# Side-chain chemistry at an antibody interface with a DUF5082 protein

The starting design was an antibody Fv, a pair of heavy-chain and light-chain variable domains, which the model could not seat with any certainty on its target, a DUF5082 domain-containing protein from Ligilactobacillus. All structures and outcomes described here were computed, and none was checked by experiment.

Target sequence: MDREKIAAHARGQNMRTQALQKQSAARDLSGKQIAIEHKIERLEKALSSLSKDLNHANTWKNELLKLKTKGTRGFHGSRRNKANDNVDQTIDKLNSWLDAHKENKEVMTKKLRELQDQSQNMHSKVLALNNEATVLFSSAAYFLNM

Starting design: VH: QVQLQQSGAELVRPGTSVKISCKASGYFLIYRPIGWVKQRPGHGLEWIGDISLESGTTNYNEKFKGKATLTADTSSSTAYMQLSSLTSEDSAVYFCATYNFYLSYWGQGTTLTVSS VL: DIQMTQSSSSFSVSLGDRTTITCKASEDIFQGVAWFQQKPGNAPRLLISGASYLRTGVPSRFSGSGSGKDYTLSITSLQTEDVATYYCQQYYSRSITFGGGTKLEIK

Structure prediction before any mutation:
Amino acid sequence: MDREKIAAHARGQNMRTQALQKQSAARDLSGKQIAIEHKIERLEKALSSLSKDLNHANTWKNELLKLKTKGTRGFHGSRRNKANDNVDQTIDKLNSWLDAHKENKEVMTKKLRELQDQSQNMHSKVLALNNEATVLFSSAAYFLNM
Amino acid sequence: QVQLQQSGAELVRPGTSVKISCKASGYFLIYRPIGWVKQRPGHGLEWIGDISLESGTTNYNEKFKGKATLTADTSSSTAYMQLSSLTSEDSAVYFCATYNFYLSYWGQGTTLTVSS
Amino acid sequence: DIQMTQSSSSFSVSLGDRTTITCKASEDIFQGVAWFQQKPGNAPRLLISGASYLRTGVPSRFSGSGSGKDYTLSITSLQTEDVATYYCQQYYSRSITFGGGTKLEIK
Repeated sequence: MDREKIAAHARGQNMRTQALQKQSAARDLSGKQIAIEHKIERLEKALSSLSKDLNHANTWKNELLKLKTKGTRGFHGSRRNKANDNVDQTIDKLNSWLDAHKENKEVMTKKLRELQDQSQNMHSKVLALNNEATVLFSSAAYFLNM
Repeated sequence: QVQLQQSGAELVRPGTSVKISCKASGYFLIYRPIGWVKQRPGHGLEWIGDISLESGTTNYNEKFKGKATLTADTSSSTAYMQLSSLTSEDSAVYFCATYNFYLSYWGQGTTLTVSS
Repeated sequence: DIQMTQSSSSFSVSLGDRTTITCKASEDIFQGVAWFQQKPGNAPRLLISGASYLRTGVPSRFSGSGSGKDYTLSITSLQTEDVATYYCQQYYSRSITFGGGTKLEIK
């Protein structure tokens, strides 16, 4: 085997080794992407549940406000005023709950976007690594058959 | 809960066009593209393409370029697929689904019948 | 495009049996496989993503495995509600493709 064929064989083996390393990195990164997709699924379900609860709480608040506007049925104004005070206290608690969970919804939405971007970036990198490996395998085959 | 509601069944003549809608409900669908799939009896499932409701960015299966046109109305969270120059080969059930690499939440399907 | 082949178009199986459905890709797809169940008149239902990640609400008798080009969906104790057509989908490529489907029937 002449010196030129020995050098080509060594070059081909090196390219094959690099290709195998890129495939291994792509496989590892694909596994990490699956873990991120699991987090996305849990977060999407949590956000859907939170959005439903916020809508329900708003509906209930509006119904409590209707009870206040129907004010003074009956002959005891002071008893009706105590009932209105109890409704006001409940509405105040609902408003506090709504404000806190609206902020939680915003934080969770930002996190969902971050995870989706992370997953997209991982997928693009997996594709790039495997395209690079394919090119290296083709080049390695050329040099190994010289 | 995430829901995709598609427009109803269509019976149309060859050579015409049809537009199928897919209305998304649920907070998070604006962050996922909508994919479209064709299903004919005995032919399985074919990916047509996808569209971002947020940006309007589209990707098409090369087989369906010129046949399908995907559009979106972000304000109504609705994706549309227009099929043009209809033939009997276009008779199928068409699905929309949320898409981020794989299809996950599916619409109920829209049956298209192209009949002469 | 990456071709996905489901070599069996149908199986006849007994209730309670273990069943394995296979899907072969034309090139390595690095766990970029999803599995769907479809009953007549219904939309497909996502069962598994990432070759082996069981989606929430899917019974634990379903499982997925595989690597490289070769992937499987397993059902360990077949029940009457599992009678359906099962599709694989590769999503390693942006041009996603489906297998031809495998229909499970009860003996």

Residues were numbered sequentially along each chain, not by an antibody numbering scheme. Each design was made from the running best and compared with it.

## The heavy-chain and light-chain loops

The first design changed light-chain Arg55 to Thr in CDR-L2. Because the starting pose was uncertain, neither this arginine nor any other starting residue had known partners on the target. The mutation was computed to be unfavorable. The pose remained unresolved, so the cost of removing a long, positively charged side chain could not be traced to a contact.

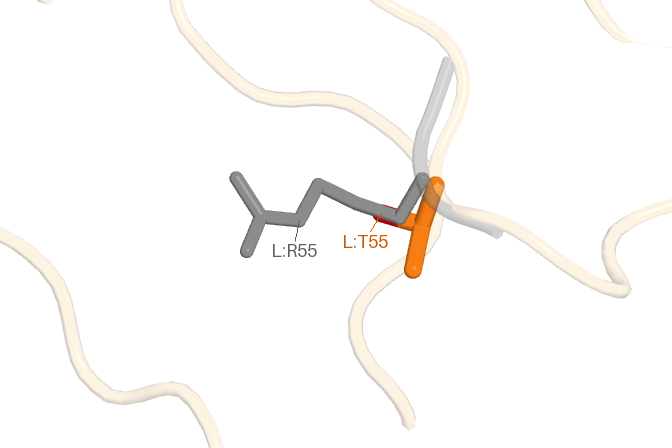
Light-chain Arg55 to Thr, with the old binder laid onto the new pose and no target residue near enough to draw; close-ups show old side chains in gray, new ones in orange and target residues in blue. Dashes in these pictures mark polar contacts in a single prediction; the description keeps to bonds found in a majority of the models.

Heavy-chain Glu54 to Trp replaced a CDR-H2 acid with a bulky aromatic ring. By the model, this design was less likely to bind. Either the lost charge or the added bulk could have been responsible, but there was no reliable placement from which to judge.

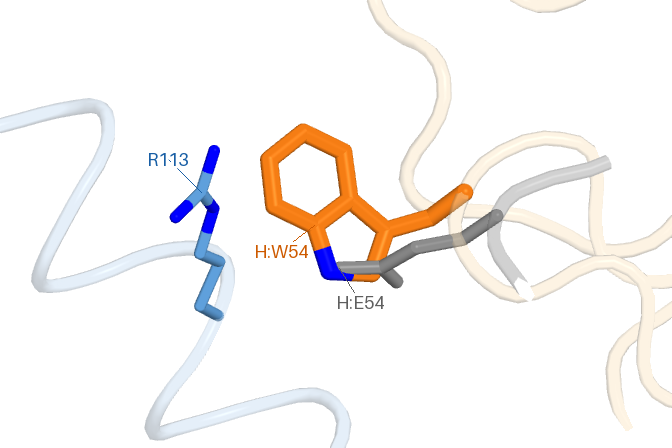
Heavy-chain Glu54 to Trp, shown with target Arg113.

The next design removed aromatic rings from CDR-H3 through heavy-chain Phe101 to Leu and Tyr105 to Lys. It was expected to be a weaker binder. Its position on the target stayed uncertain, and the effects of the two mutations could not be separated.

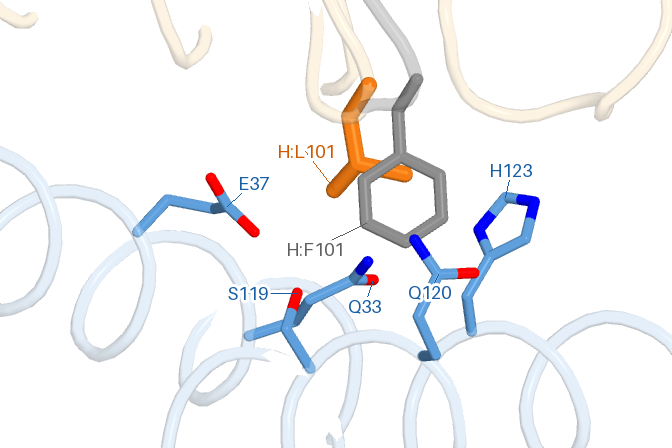
Heavy-chain Phe101 to Leu, shown with target Gln33, Glu37, Gln120 and His123.

Heavy-chain Tyr27 to Leu and Phe28 to Ser, both in CDR-H1, were combined with heavy-chain Phe101 to Tyr. The modelled interface deteriorated. The design had shed aromatic surface in one loop and gained a hydroxyl in another, but offered no dependable contacts to explain the result.

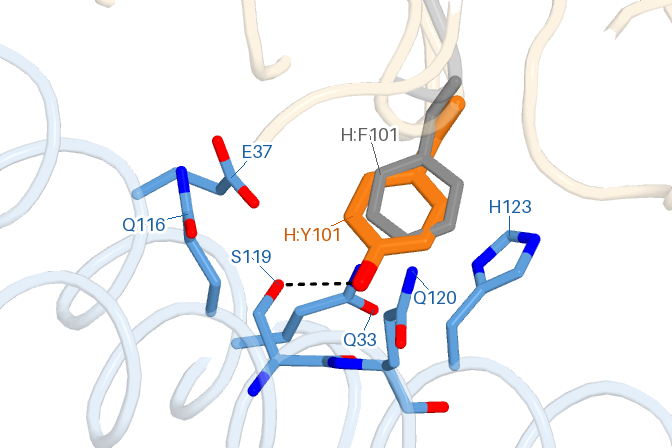
Heavy-chain Phe101 to Tyr, shown with target Glu37, Gln116, Gln120 and His123.

Heavy-chain Tyr27 to Lys and Phe101 to Arg, together with light-chain Tyr91 to Gln in CDR-L3, exchanged rings for flexible, charged or polar side chains. The combination was computed to be unfavorable. The added positive charge at these positions brought no settled pose.

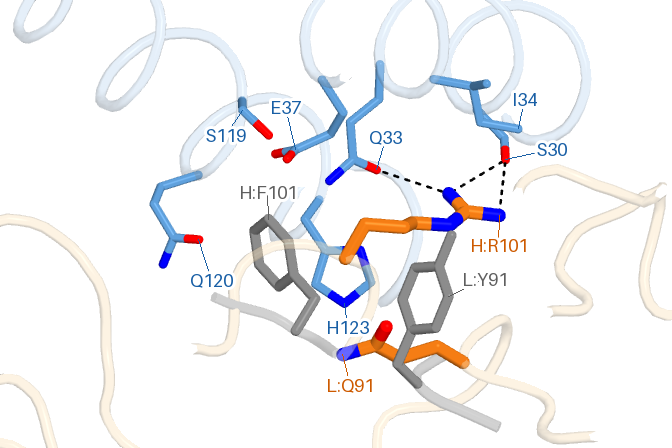
Heavy-chain Phe101 to Arg and light-chain Tyr91 to Gln, shown with target Ser30, Ile34, Glu37 and His123.

Another design paired heavy-chain Glu54 to Asn with light-chain Phe30 to Trp in CDR-L1. It was predicted to bind more weakly, and again could not be placed. Both designs that removed heavy-chain Glu54 had now fared worse, which hinted that the acid was useful, although the larger light-chain ring might have contributed here.

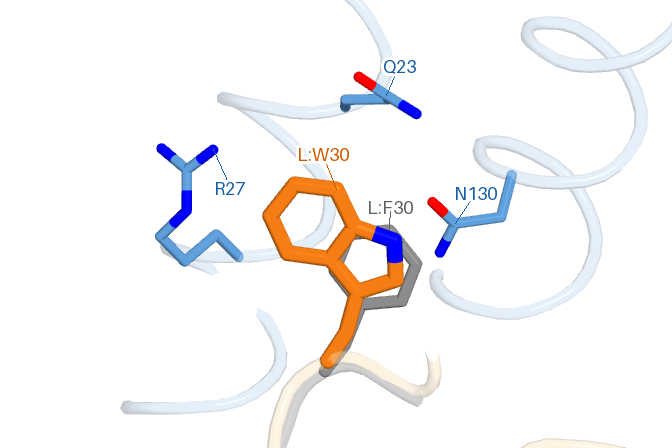
Light-chain Phe30 to Trp, shown with target Gln23, Arg27 and Asn130.

Heavy-chain Tyr27 to Asn was then tested with light-chain Asp28 to Ile and Ser93 to Arg. The predicted likelihood of binding was about the same. With the pose still in doubt, individually neutral mutations could not be told from opposing effects, and the starting design remained the running best.

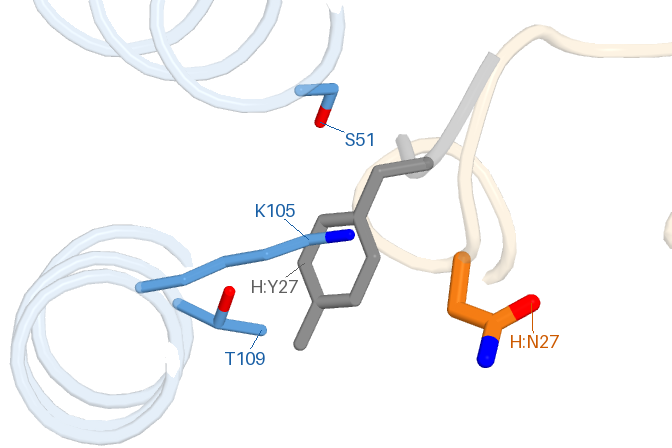
Heavy-chain Tyr27 to Asn, shown with target Ser51, Lys105 and Thr109.

## CDR-H3 and the neighboring light-chain surface

Heavy-chain Asn100 to Arg, made alone, replaced a short CDR-H3 amide of unknown contacts with a long, positively charged side chain. By the model, the design was far more likely to bind, and it became the running best.

The antibody now had a defined pose. Heavy-chain Arg100 formed a salt bridge with target Glu37, donated a hydrogen bond to the backbone of target Gln116, and lay against both residues and target Ile40. Arginine combines a nonpolar stem with a charged tip rich in hydrogen-bond donors. That probably let it tie together helical segments distant in the target's sequence, where asparagine lacked both the reach and the charge.

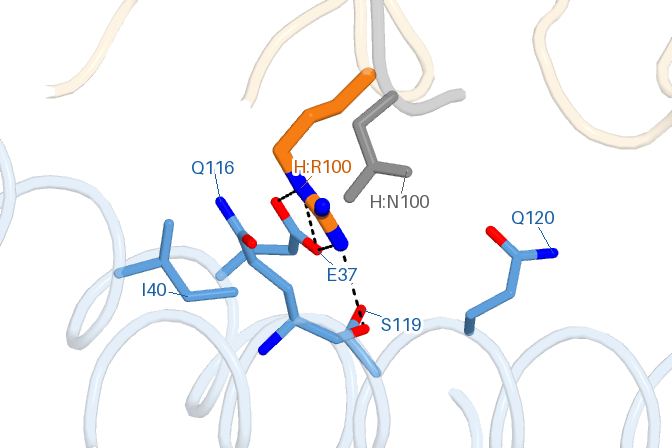
Heavy-chain Asn100 to Arg, shown with target Glu37, Ile40 and Gln116.

On this background, light-chain Gln31 to Leu was combined with light-chain Tyr92 to Phe. The glutamine had only grazed target Arg27, while the tyrosine had rested on target Leu127. The modelled interface improved, and both mutations were carried forward.

Light-chain Leu31 settled against target Ile34, a contact that light-chain Tyr53 gave up. Light-chain Phe92 covered target Val126 as well as Leu127, and its backbone hydrogen-bonded to target His123. Nearby, light-chain Phe30 gained packing against target Ala26 and Val126 and a hydrogen bond from its own backbone to target Ser30. Less polar side chains plausibly suited these hydrophobic patches, though neither mutation could be credited alone.

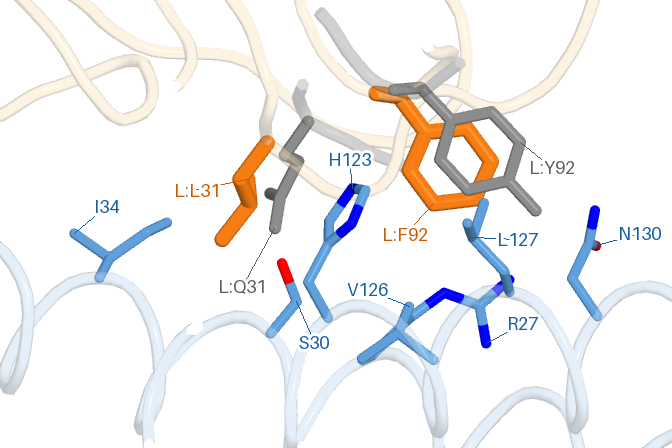
Light-chain Tyr92 to Phe and Gln31 to Leu, shown with target Arg27, Ile34, His123, Val126 and Leu127.

Heavy-chain Phe101 to Met and Tyr105 to His came next. The phenylalanine had been lying against target Glu37, Gln120 and His123, and the tyrosine had made marginal contact with target Lys45. This design was expected to be a weaker binder. The methionine kept target Glu37 and His123 but traded Gln120 for Gln33, and the histidine found no lasting partner. A flexible chain may have filled the space less well than a flat ring, although the histidine could also have been at fault.

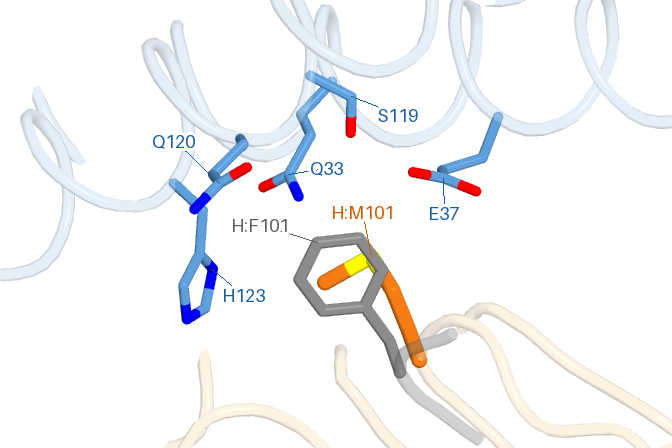
Heavy-chain Phe101 to Met, shown with target Gln33, Glu37, Gln120 and His123.

Heavy-chain Phe101 to Gly and light-chain Leu31 to Gly removed the side chains that met target Glu37, Gln120 and His123, and target Ile34, respectively. The pair was computed to be highly unfavorable. The model could no longer place the antibody reliably, presumably because glycine offered no side-chain packing and loosened both loops. Heavy-chain Arg100 was still present, so it was evidently not enough to hold the pose.

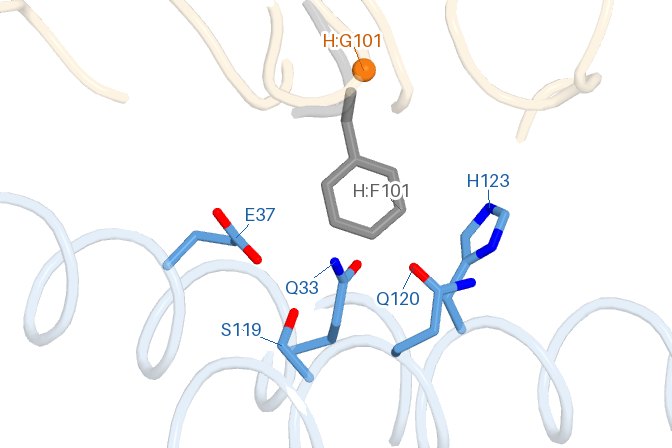
Heavy-chain Phe101 to Gly, laid onto the earlier design's pose and shown with target Glu37, Gln120 and His123.

Heavy-chain Phe101 to Gly and light-chain Leu31 to Gly were also tried with heavy-chain Pro33 to Ser, at a CDR-H1 position that had no stable contact with the target. This design was much less likely to bind than the running best, by the model. Its pose was again unresolved, and any freedom gained by replacing proline apparently failed to make up for the glycines.

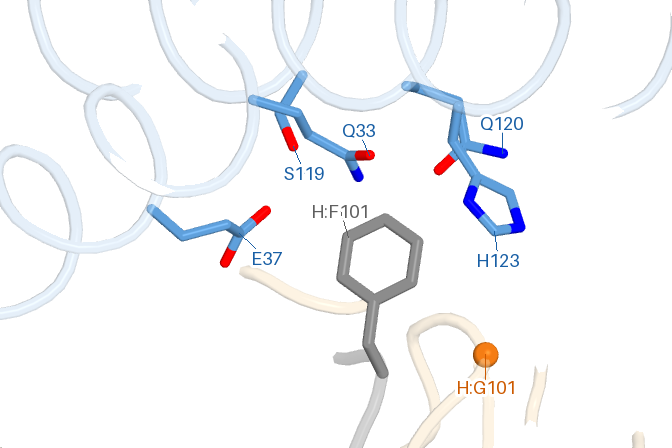
Heavy-chain Phe101 to Gly, shown with target Gln33, Glu37, Ser119, Gln120 and His123.

## CDR-H1 and the surrounding loops

Heavy-chain Tyr27 to Arg was combined with light-chain Leu31 to Met and Arg94 to Leu. The tyrosine had leaned on target Leu47, Ser51 and Lys105 and hydrogen-bonded to target Thr109. Light-chain Leu31 had met target Ile34, whereas light-chain Arg94 had no regular partner. The modelled interface was of about the same quality, and the running best was retained.

None of the new side chains engaged the target consistently. Other contacts also lapsed: heavy-chain Tyr31 with target Thr109, light-chain Phe30 with target Ala26, and the salt bridge from heavy-chain Glu54 to target Arg113. In exchange, heavy-chain Val2 and Phe28 reached target Glu44 and Leu47, respectively, and the backbone of heavy-chain Gln1 hydrogen-bonded to target Ser48. This edge of the interface seemed able to rearrange at little net cost.

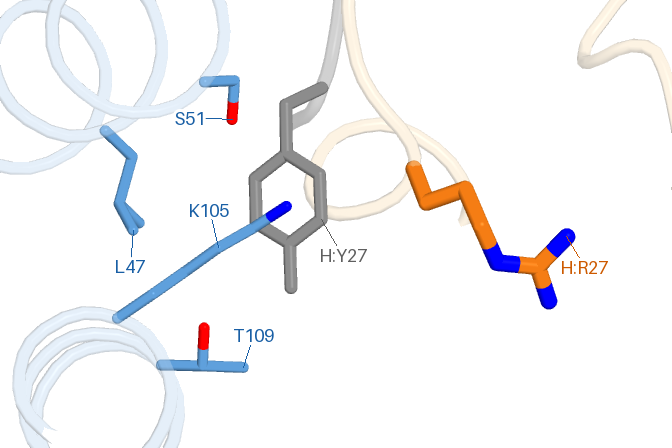
Heavy-chain Tyr27 to Arg, shown with target Leu47, Ser51, Lys105 and Thr109.

The following design carried heavy-chain Phe101 to Glu and Tyr102 to Leu, with light-chain Thr56 to Asn. Besides the phenylalanine's packing against target Glu37, Gln120 and His123, these positions had supplied hydrogen bonds from the tyrosine to target Glu41 and from the threonine to target Lys45. The design was expected to be a much weaker binder. No trustworthy pose remained. An acid beside target Glu37 would probably be repelled, and leucine could not reproduce the tyrosine's hydrogen bond, but each mutation's share was unknown.

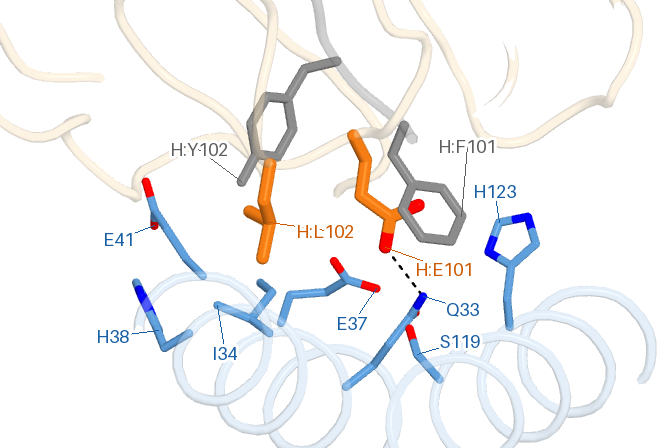
Heavy-chain Phe101 to Glu and Tyr102 to Leu, shown with target Glu37, His38, Glu41 and His123.

Heavy-chain Tyr31 to Asn and Ser104 to Asp were introduced with light-chain Tyr91 to Phe. Heavy-chain Tyr31 had lain across target Thr109, Leu112 and Arg113, the serine had no persistent contact, and light-chain Tyr91 had just brushed target His123. The combination was computed to be favorable and became the running best.

Heavy-chain Asn31 sat against target Gln116 and hydrogen-bonded to it. Its neighbor, heavy-chain Ile30, gained packing against target Arg113 and a hydrogen bond from its own backbone to target Gln116. Heavy-chain Tyr27 left target Lys105 and Thr109 and picked up Ser48, while heavy-chain Phe28 lost target Glu44. The new aspartate had no steady partner, and the contact at light-chain position 91 stayed marginal. The smaller amide may have let CDR-H1 settle around target Gln116, though indirect effects of the other mutations could not be excluded.

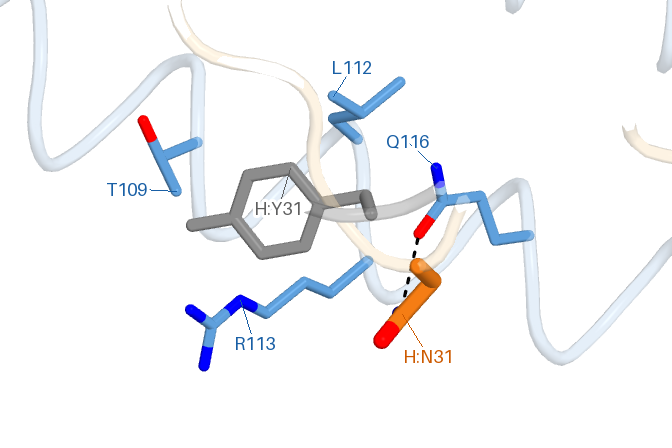
Heavy-chain Tyr31 to Asn, shown with target Thr109, Leu112, Arg113 and Gln116.

Heavy-chain Ile34 to Met and Phe101 to Tyr were then combined with light-chain Ser52 to Lys. Of these, only the phenylalanine had been in steady contact, with target Glu37 and His123. The design was about as likely to bind as before, by the model, and was not adopted. The tyrosine kept the same partners, and the methionine and lysine made no lasting contacts. Preserving the ring probably preserved the packing, so the earlier decline with this tyrosine may have owed more to the accompanying CDR-H1 mutations or the different background.

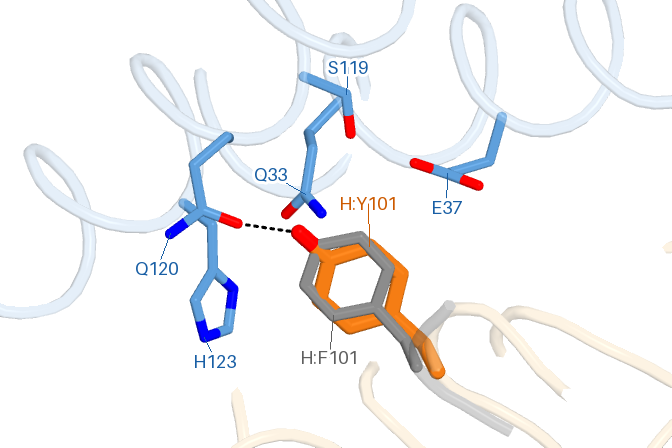
Heavy-chain Phe101 to Tyr, shown with target Gln33, Glu37, Gln120 and His123.

## The interface as a whole

The best design overall carried heavy-chain Tyr31 to Asn, Asn100 to Arg and Ser104 to Asp, and light-chain Gln31 to Leu, Tyr91 to Phe and Tyr92 to Phe. It was predicted to be far more likely to bind than the start, although confidence in its interface was only moderate.

Final design: VH: QVQLQQSGAELVRPGTSVKISCKASGYFLINRPIGWVKQRPGHGLEWIGDISLESGTTNYNEKFKGKATLTADTSSSTAYMQLSSLTSEDSAVYFCATYRFYLDYWGQGTTLTVSS VL: DIQMTQSSSSFSVSLGDRTTITCKASEDIFLGVAWFQQKPGNAPRLLISGASYLRTGVPSRFSGSGSGKDYTLSITSLQTEDVATYYCQQFFSRSITFGGGTKLEIK

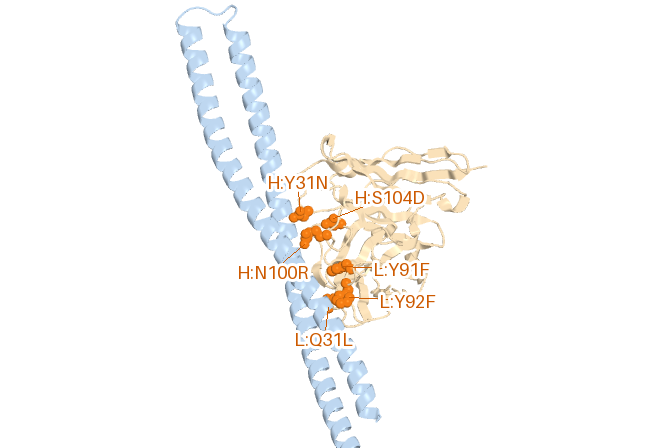
The whole final complex, with the target in pale blue, the binder in pale orange and side chains that differ from the start as orange spheres.

On this helical surface, the predictions most clearly favored arginine at heavy-chain position 100, linking target Glu37 to Gln116. Beside it they favored an aromatic ring at heavy-chain position 101, against target Glu37 and His123. They also supported a small hydrogen-bonding side chain at heavy-chain position 31 for target Gln116, with heavy-chain Ile30 against target Leu112 and Arg113. Positive charge complemented the target's acids, with salt bridges from heavy-chain Arg32 to target Glu44 and from light-chain Arg55 to target Glu41.

In the light chain, the predictions favored nonpolar rings: Phe30 against target Ala26, Arg27 and Asn130, and Phe92 against target Val126, Leu127 and Asn130. Light-chain Tyr53 covered target Ile34 and His38 in the final model, while light-chain Leu31 was no longer among the main contacts. Heavy-chain Tyr27, against target Ser48, appeared more replaceable.

With the caveat that most mutations were tested in combination, the predictions argued against replacing heavy-chain Phe101 with a nonaromatic residue, especially glycine or an acid, against glycine at light-chain position 31, and against giving up heavy-chain Glu54 or light-chain Arg55.